Biochemist: The target is a CheW-like domain-containing protein from Paenibacillaceae: MKNYIVLGLNGEKYALSISEIQEIIKVQPITEVPCDKPFVKGVINLRGRIVPVIGLSARFGAEEAEQGPSARIVIVSSEADDIGIGVDSVDQVASFDEILPPAADNSAVASRDYLAGIGKLGDRLVSILDLKAVLGLRGEL

The starting binder is a nanobody of 113 residues: QVQLQESGGGLVQPGGSLRLSCAASGTSIGLKFGGWYRQAPGKERELVASIYGRSLIEYAESVEGRFTISRDNVKNTLYLQMNSLKPEDTAMYYCRDFETDSWGQGTQVTVSS

The two are predicted to dock like this:
């Protein structure tokens, strides 16, 4: 059985498998750095390690919302390094009753490209992120 | 297979303290993402405190400031320090490993005057 962490972003719910997450931290000041990837917000110092942080909304090609008190950074491992994903909230641990294929796109082709599936939780649907697609690993775009 | 065993419950007077332990055994590194739940008679099981790796800890509003969750990585054990206990804290307390979705059998906490 797989458990997921449900994340809030711009009023929508997304999920990541717990097995892909190293830790979740409260937001801390992000040091902006020059970067040619617009979704990279900067870096944080996580117990002496420099960890880049991406904005998930910006990754989807949307504007980042202002950082609220519920904002969190989800630390995931890439093949080389840890990466932080900025989200508006971390809500709950969920086990989905059913996982459906990603929905056919309507007007947001990029958002479907970042999904691994749709989790069904009672009457609600939660988009499950494809972490490798979100991170753009290996530059294969 | 991860097995979880709670201990440390008991009878205590209001204002007292208890420390619950949840030892993980079996395959490995349980309780890195984990939590304590409680269930009072006739009520649904509710999350009391959770830990998400080294940094993020969340508490139910009803216990914030009184309860402290912690994890000993060497002993693979999740703790719940409960201070300033109230009669409404009376419940069966369960630990849960979020990654494997494993539960302990529970330990009873009874707070009575």
């Amino acid at each position: 059985m797989k458990n997921y962490i449900v994340l809030g972003l711009n009023g929508e719910k997304y999920a990541l498998s717990i097995s892909e997450i190293q830790e979740i931290i409260k937001v801390q000041p992000i040091t902006e750095v020059p970067c040619d990837k617009p979704f990279v917000k900067g870096v944080i110092n996580l117990r002496g390690r420099i960890v880049p942080v991406i904005g998930l909304s910006a990754r989807f090609g949307a504007e980042e919302a202002e950082q609220g008190p519920s904002a969190r950074i989800v630390i995931v491992s890439s093949e080389a390094d840890d990466i932080g994903i900025g989200v508006d909230s971390v809500d709950q641990v969920a086990s989905f009753d059913e996982i459906l294929p990603p929905a056919a796109d309507n007007s947001a082709v990029a958002s479907r490209d970042y999904l691994a599936g749709i989790g069904k939780l009672g009457d609600r649907l939660v988009s499950i992120l494809d972490l490798k697609a979100v991170l753009g690993l290996r530059g294969e775009l | 297979q991860v097995q979880l065993q709670e201990s440390g419950g008991g009878l205590v007077q209001p204002g007292g303290s208890l420390r619950l332990s949840c030892a993980a055994s079996g395959t490995s590194i349980g309780l890195k993402f984990g939590g304590w739940y409680r269930q009072a008679p006739g009520k649904e099981r509710e999350l009391v405190a959770s830990i998400y790796g080294r940094s993020l800890i969340e508490y139910a509003e009803s216990v914030e400031g009184r309860f402290t969750i912690s994890r000993d990585n060497v002993k693979n054990t999740l703790y719940l320090q409960m201070n300033s206990l109230k009669p409404e804290d009376t419940a069966m307390y369960y630990c849960r490993d979020f990654e494997t979705d494993s539960w302990g059998q529970g330990t009873q906490v009874t707070v009575s005057s």

Which site are we discussing?

Structural biologist: Mainly the target's strand residues I5, Q22 to K26, R72 and V93, with I18 on a helix and M1, N3, I21 and R47 in loops. All structures and binding effects here are computed, not measured. Numbering is sequential along each chain and follows no antibody scheme.

Biochemist: Each step mutates the best design so far, the template. What is your verdict on R54->F in CDR2: a help, a hindrance, or neither?

Structural biologist: A predicted help, and it becomes the template. The starting nanobody has no reliable placement on the target, whereas F54 now rests against the target's E23 and R47. A ring can lie along their aliphatic stems, and removing arginine may also relieve repulsion from R47.

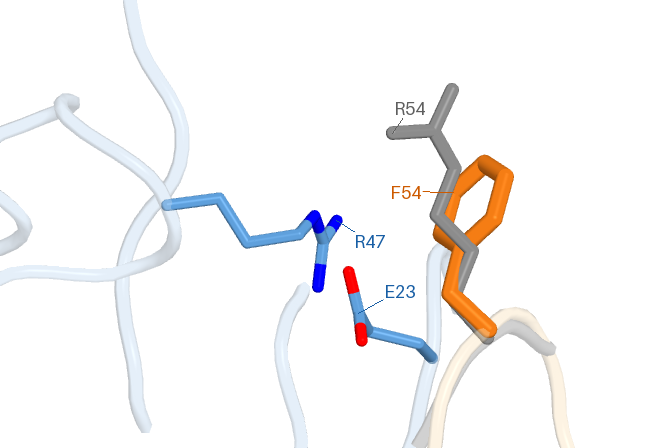
R54->F beside the target's E23 and R47, with the old side chain gray, the new one orange and target residues blue. Throughout, dashed lines are the polar contacts of just the one model drawn; a bond that most other predictions lack is treated as absent in the text.

Biochemist: Is the R96->D variant, in CDR3, a poorer binder than the template?

Structural biologist: No, it is predicted to be about equivalent, so the template stays. R96 only grazes the target's N3, V93 and S95, and aspartate makes no lasting contact. Such light involvement may explain why reversing the charge matters little.

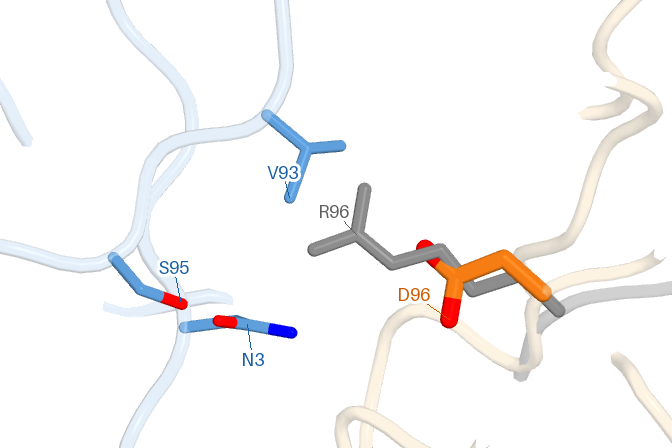
R96->D with the target's N3, V93 and S95.

Biochemist: How does G53->H in CDR2 change binding?

Structural biologist: It sharply erodes predicted binding. G53 just brushes the target's Q22 and E23, and with histidine the nanobody has no dependable placement. There may be too little room for a ring.

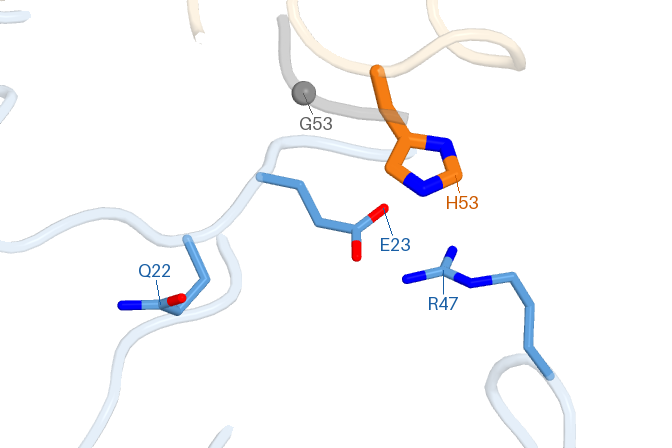
G53->H laid onto the template's pose, near the target's Q22, E23 and R47.

Biochemist: Does Y52->Q, next door, help or hinder?

Structural biologist: It is a large hindrance in the prediction. Y52 lies against the target's I5 and I24, and its backbone hydrogen-bonds to that of I24. Glutamine could offer the same backbone bond, yet no convincing complex forms, suggesting that the ring's cover of those isoleucines matters.

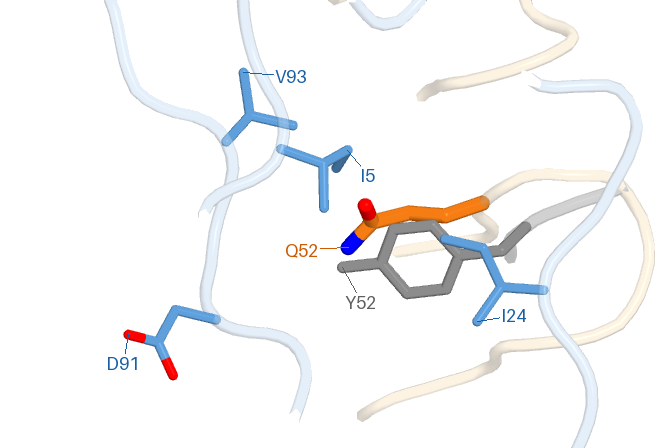
Y52->Q with the target's I5, I24, D91 and V93.

Biochemist: Does E99->T in CDR3 make a poorer binder?

Structural biologist: Yes, a far poorer one, as modelled. E99 leans on the target's I18, presumably through its methylene groups, while the threonine variant cannot be placed with confidence. Branching close to the backbone might disturb the loop.

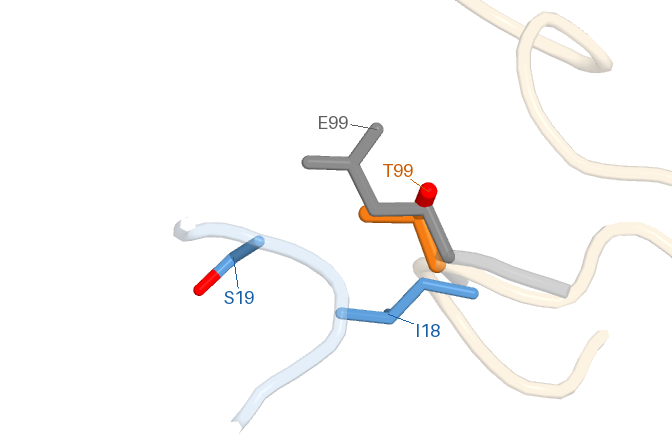
E99->T beside the target's I18 and S19.

Biochemist: What does L56->W in CDR2 do to binding?

Structural biologist: It greatly weakens computed binding. Leucine nestles against the target's I24, K26 and R72, suiting an isoleucine and the carbon stems of two basic residues. Tryptophan leaves the docking uncertain, probably because it is too bulky for that space.

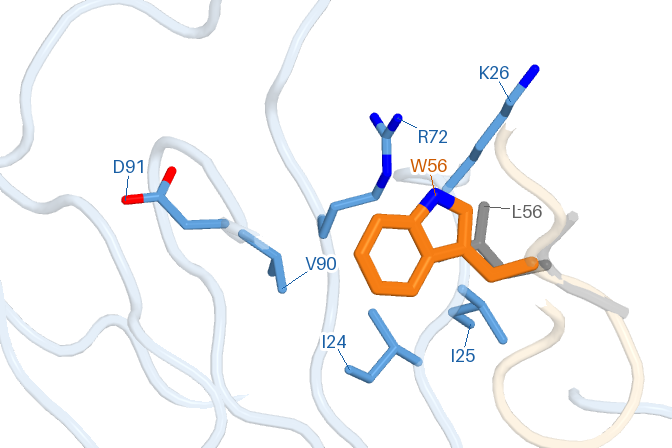
L56->W among target residues including I24, K26 and R72.

Biochemist: And your verdict on S55->V, in the same loop?

Structural biologist: A major predicted hindrance. Serine skims the target's E23, I24 and I25, and with valine no clear binding mode emerges. Those faint contacts hardly explain the loss, though the loop may need a small or polar residue to turn.

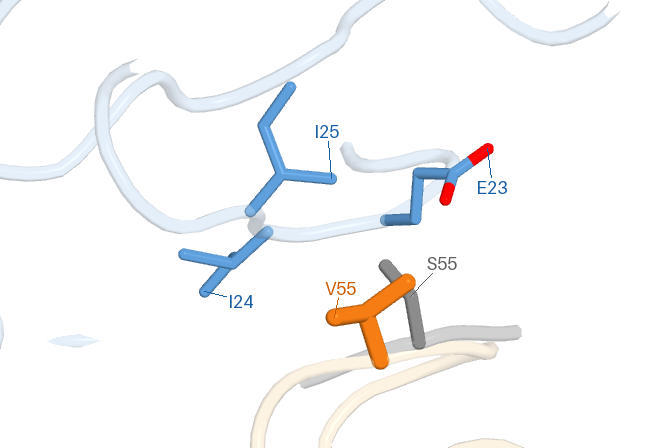
S55->V alongside the target's E23, I24 and I25.

Biochemist: Is Y52->E a poorer binder than the template?

Structural biologist: Yes, it is predicted to be poorer, and its position on the target is unresolved. A carboxylate seems a bad substitute for a ring against the target's I5 and I24. The contacts don't say why it costs less than glutamine.

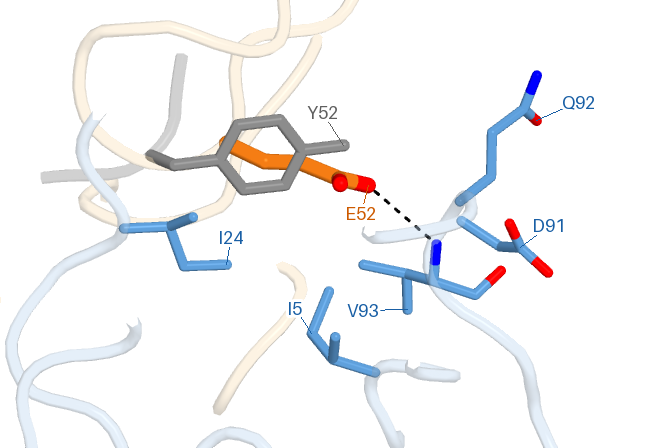
Y52->E with target residues including I5 and I24.

Biochemist: Briefly, how does Y52->P change binding?

Structural biologist: It erodes modelled binding severely, leaving no trustworthy pose. Proline lacks both the aromatic ring and a backbone NH, so it may sacrifice the packing as well as the backbone pairing with the target's I24.

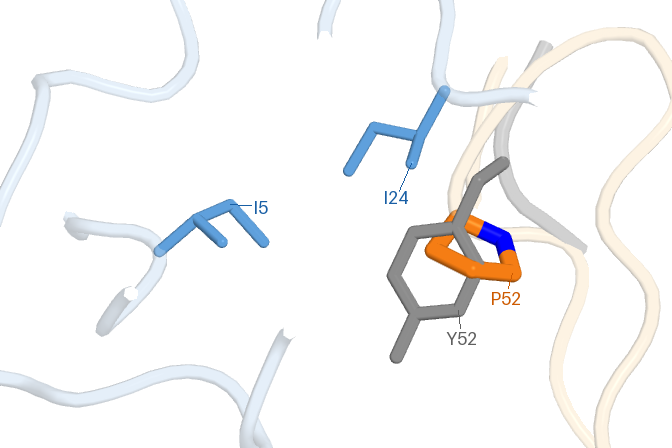
Y52->P laid onto the template's pose, beside the target's I5 and I24.

Biochemist: Is F98->W in CDR3 a help, a hindrance, or neither?

Structural biologist: A help, by prediction, and it joins F54 in the template. Tryptophan keeps the backbone hydrogen bond to the target's N3 and the packing against V93, and also reaches I18. That wider hydrophobic contact apparently outweighs losses elsewhere: the binder's L56 leaves the target's R72, and the binder's D101 loses its hydrogen bond to the target's S95.

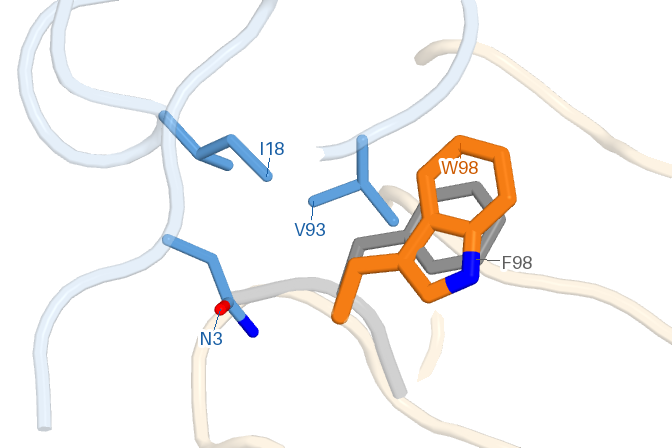
F98->W with the target's N3, I18 and V93.

Biochemist: Does E99->N bind more poorly than this new template?

Structural biologist: No, its expected binding is about the same, and it isn't kept. Packing against the target's I18 fades to a light touch on I18 and S19, and the binder's K32 stops resting on the target's Q22. The charge thus seems dispensable. Threonine's problem may be its shape, although that mutation sits in a different template.

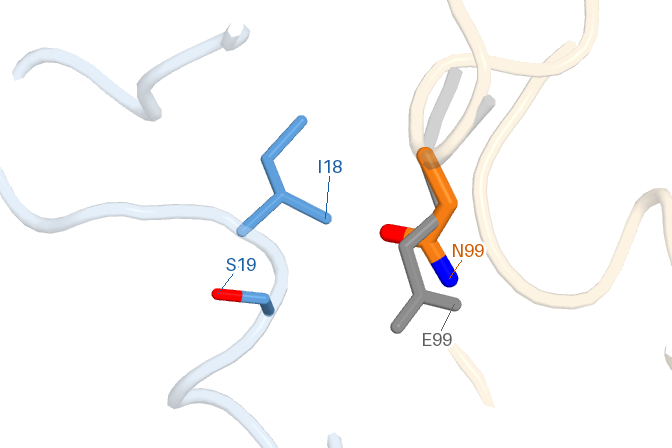
E99->N near the target's I18 and S19.

Biochemist: What is the effect of Y52->R?

Structural biologist: Predicted binding falls steeply, and the nanobody finds no settled position. Arginine is long, but its charged tip is probably ill suited to the target's I5 and I24. Like the other replacements here, it lacks tyrosine's aromatic face.

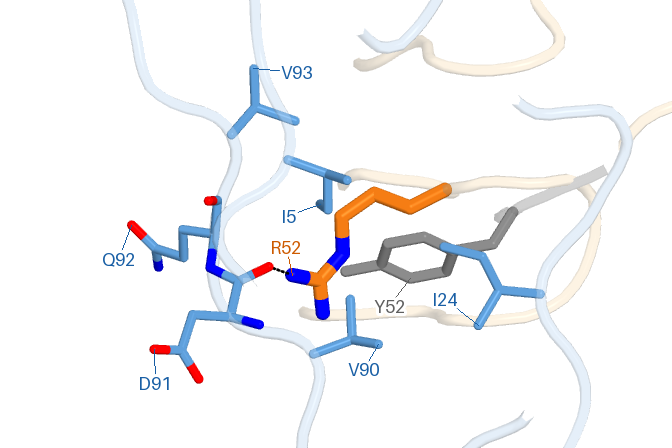
Y52->R among target residues including I5, I24 and V93.

Biochemist: Does S55->R help or hinder?

Structural biologist: It hinders greatly in the prediction. Serine's light contact with the target's E23 might suggest room for a salt bridge, but no credible complex results. Valine and arginine are both larger than serine, which points to a size limit.

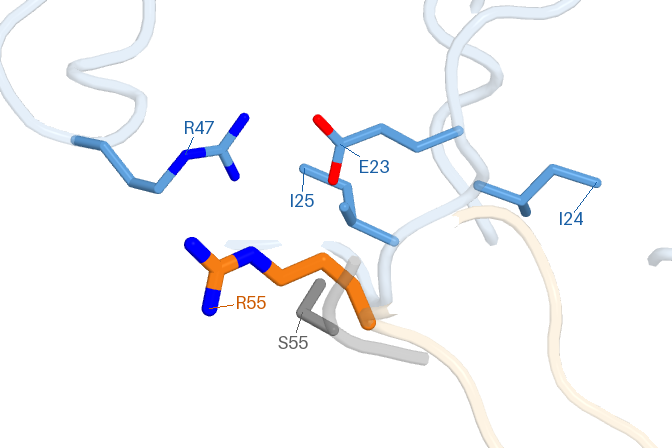
S55->R with the target's E23, I24, I25 and R47.

Biochemist: Is the G53->R variant a poorer binder?

Structural biologist: Yes, poorer as computed. Where glycine makes only glancing contact, arginine hydrogen-bonds to the backbone of the target's Q22 and lies against E23. However, the binder's K32 loses its own bond to that backbone, and both K32 and F33 in CDR1 stop packing against Q22. Arginine appears to displace more than it adds.

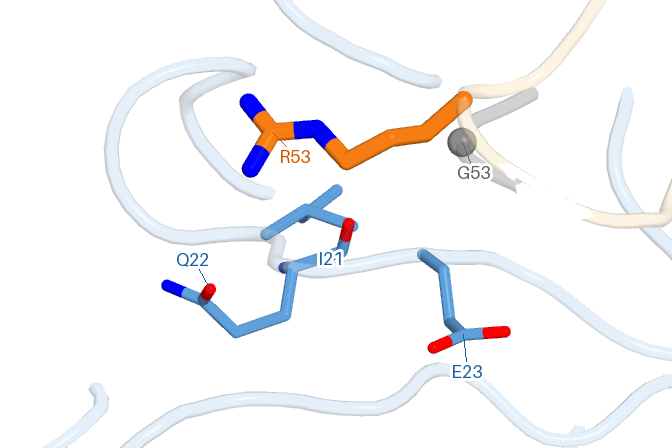
G53->R beside the target's I21, Q22 and E23.

Biochemist: How does G53->L alter binding?

Structural biologist: It cuts predicted binding heavily, with no well-defined docking. Histidine, arginine and leucine all trail glycine, so space beside the target's Q22 and E23 is probably tight. Arginine's flexibility may soften its penalty.

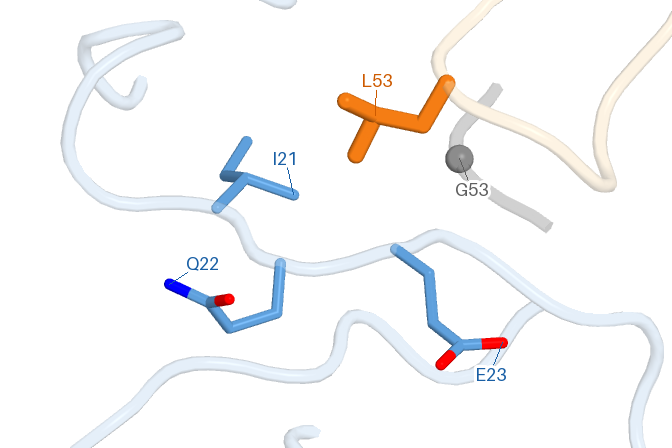
G53->L near the target's I21, Q22 and E23.

Biochemist: What is your verdict on W98->S?

Structural biologist: A large predicted hindrance, and the pose becomes uncertain. Serine could in principle keep the backbone bond to the target's N3, but it is too small to span I18 and V93. That hydrophobic contact likely anchors CDR3.

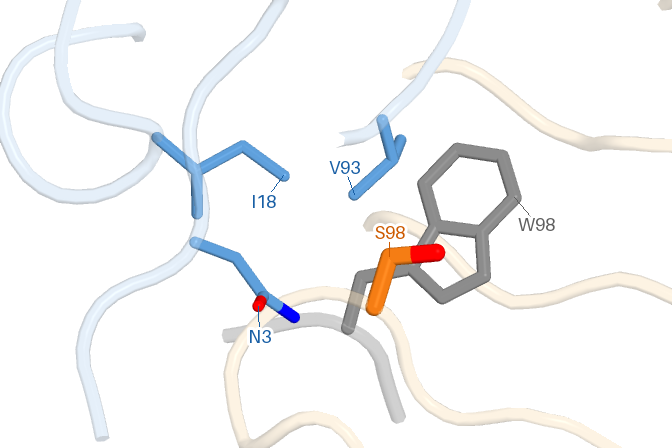
W98->S with the target's N3, I18 and V93.

Biochemist: Is F33->L, in CDR1, a poorer binder than the template?

Structural biologist: No, it is predicted to be far better, and it is carried forward. Phenylalanine contacts the target's I18, I21, Q22 and E23. Leucine keeps only I21, while the binder's R96 gains a hydrogen bond to the target's N3. The smaller side chain may let the loops seat better, though the contacts alone don't explain so large a gain.

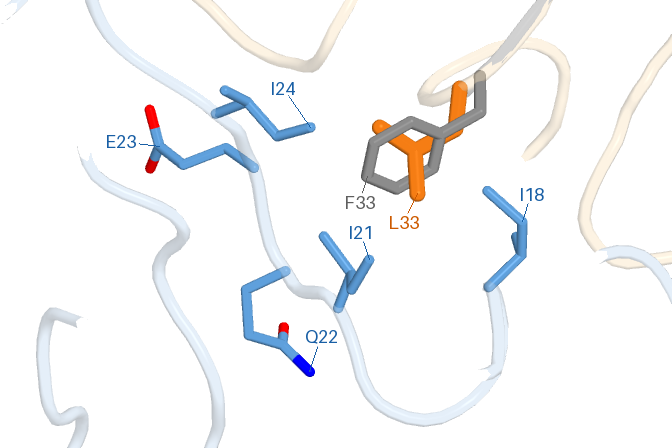
F33->L with the target's I18 and I21 to I24.

Biochemist: Which design is best overall?

Structural biologist: The one combining R54->F, F98->W and F33->L. It has a confidently modelled interface and is predicted to bind far better than the start: QVQLQESGGGLVQPGGSLRLSCAASGTSIGLKLGGWYRQAPGKERELVASIYGFSLIEYAESVEGRFTISRDNVKNTLYLQMNSLKPEDTAMYYCRDWETDSWGQGTQVTVSS

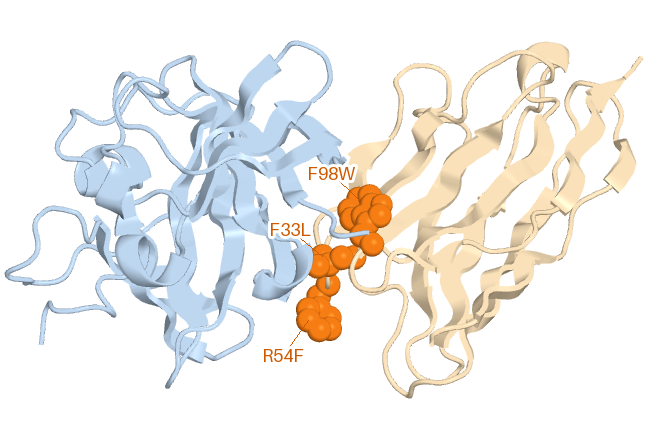
The whole final complex, with the target pale blue, the binder pale orange and the side chains that differ from the start as orange spheres.

Biochemist: So what does this target want from a binder?

Structural biologist: The predictions favor well-fitted aromatic and aliphatic side chains. In CDR2, that means Y52 packing and pairing backbones with the target's I24, F54 against its E23 and R47, and the medium-sized L56 against its I24 and K26. In CDR3, the large ring of W98 spans the target's I18 and V93, with E99 also on I18. In CDR1, the compact L33 meets the target's I21.

Polar contacts complete the modelled interface. The binder's K32 hydrogen-bonds to the target's Q22, the binder's E58 forms a salt bridge with the target's R72, and the binder's R96, D101 and W98 backbone bond to the target's N3. No step isolates the worth of those bonds.

The predictions also favor keeping the binder's G53 and S55 small. They argue against losing the ring at 52 or 98, enlarging 56 to tryptophan, or placing threonine at 99. Finally, they caution against judging a side chain by how much it touches: arginine at 53 and phenylalanine at 33 both contact the target more than the residues preferred there.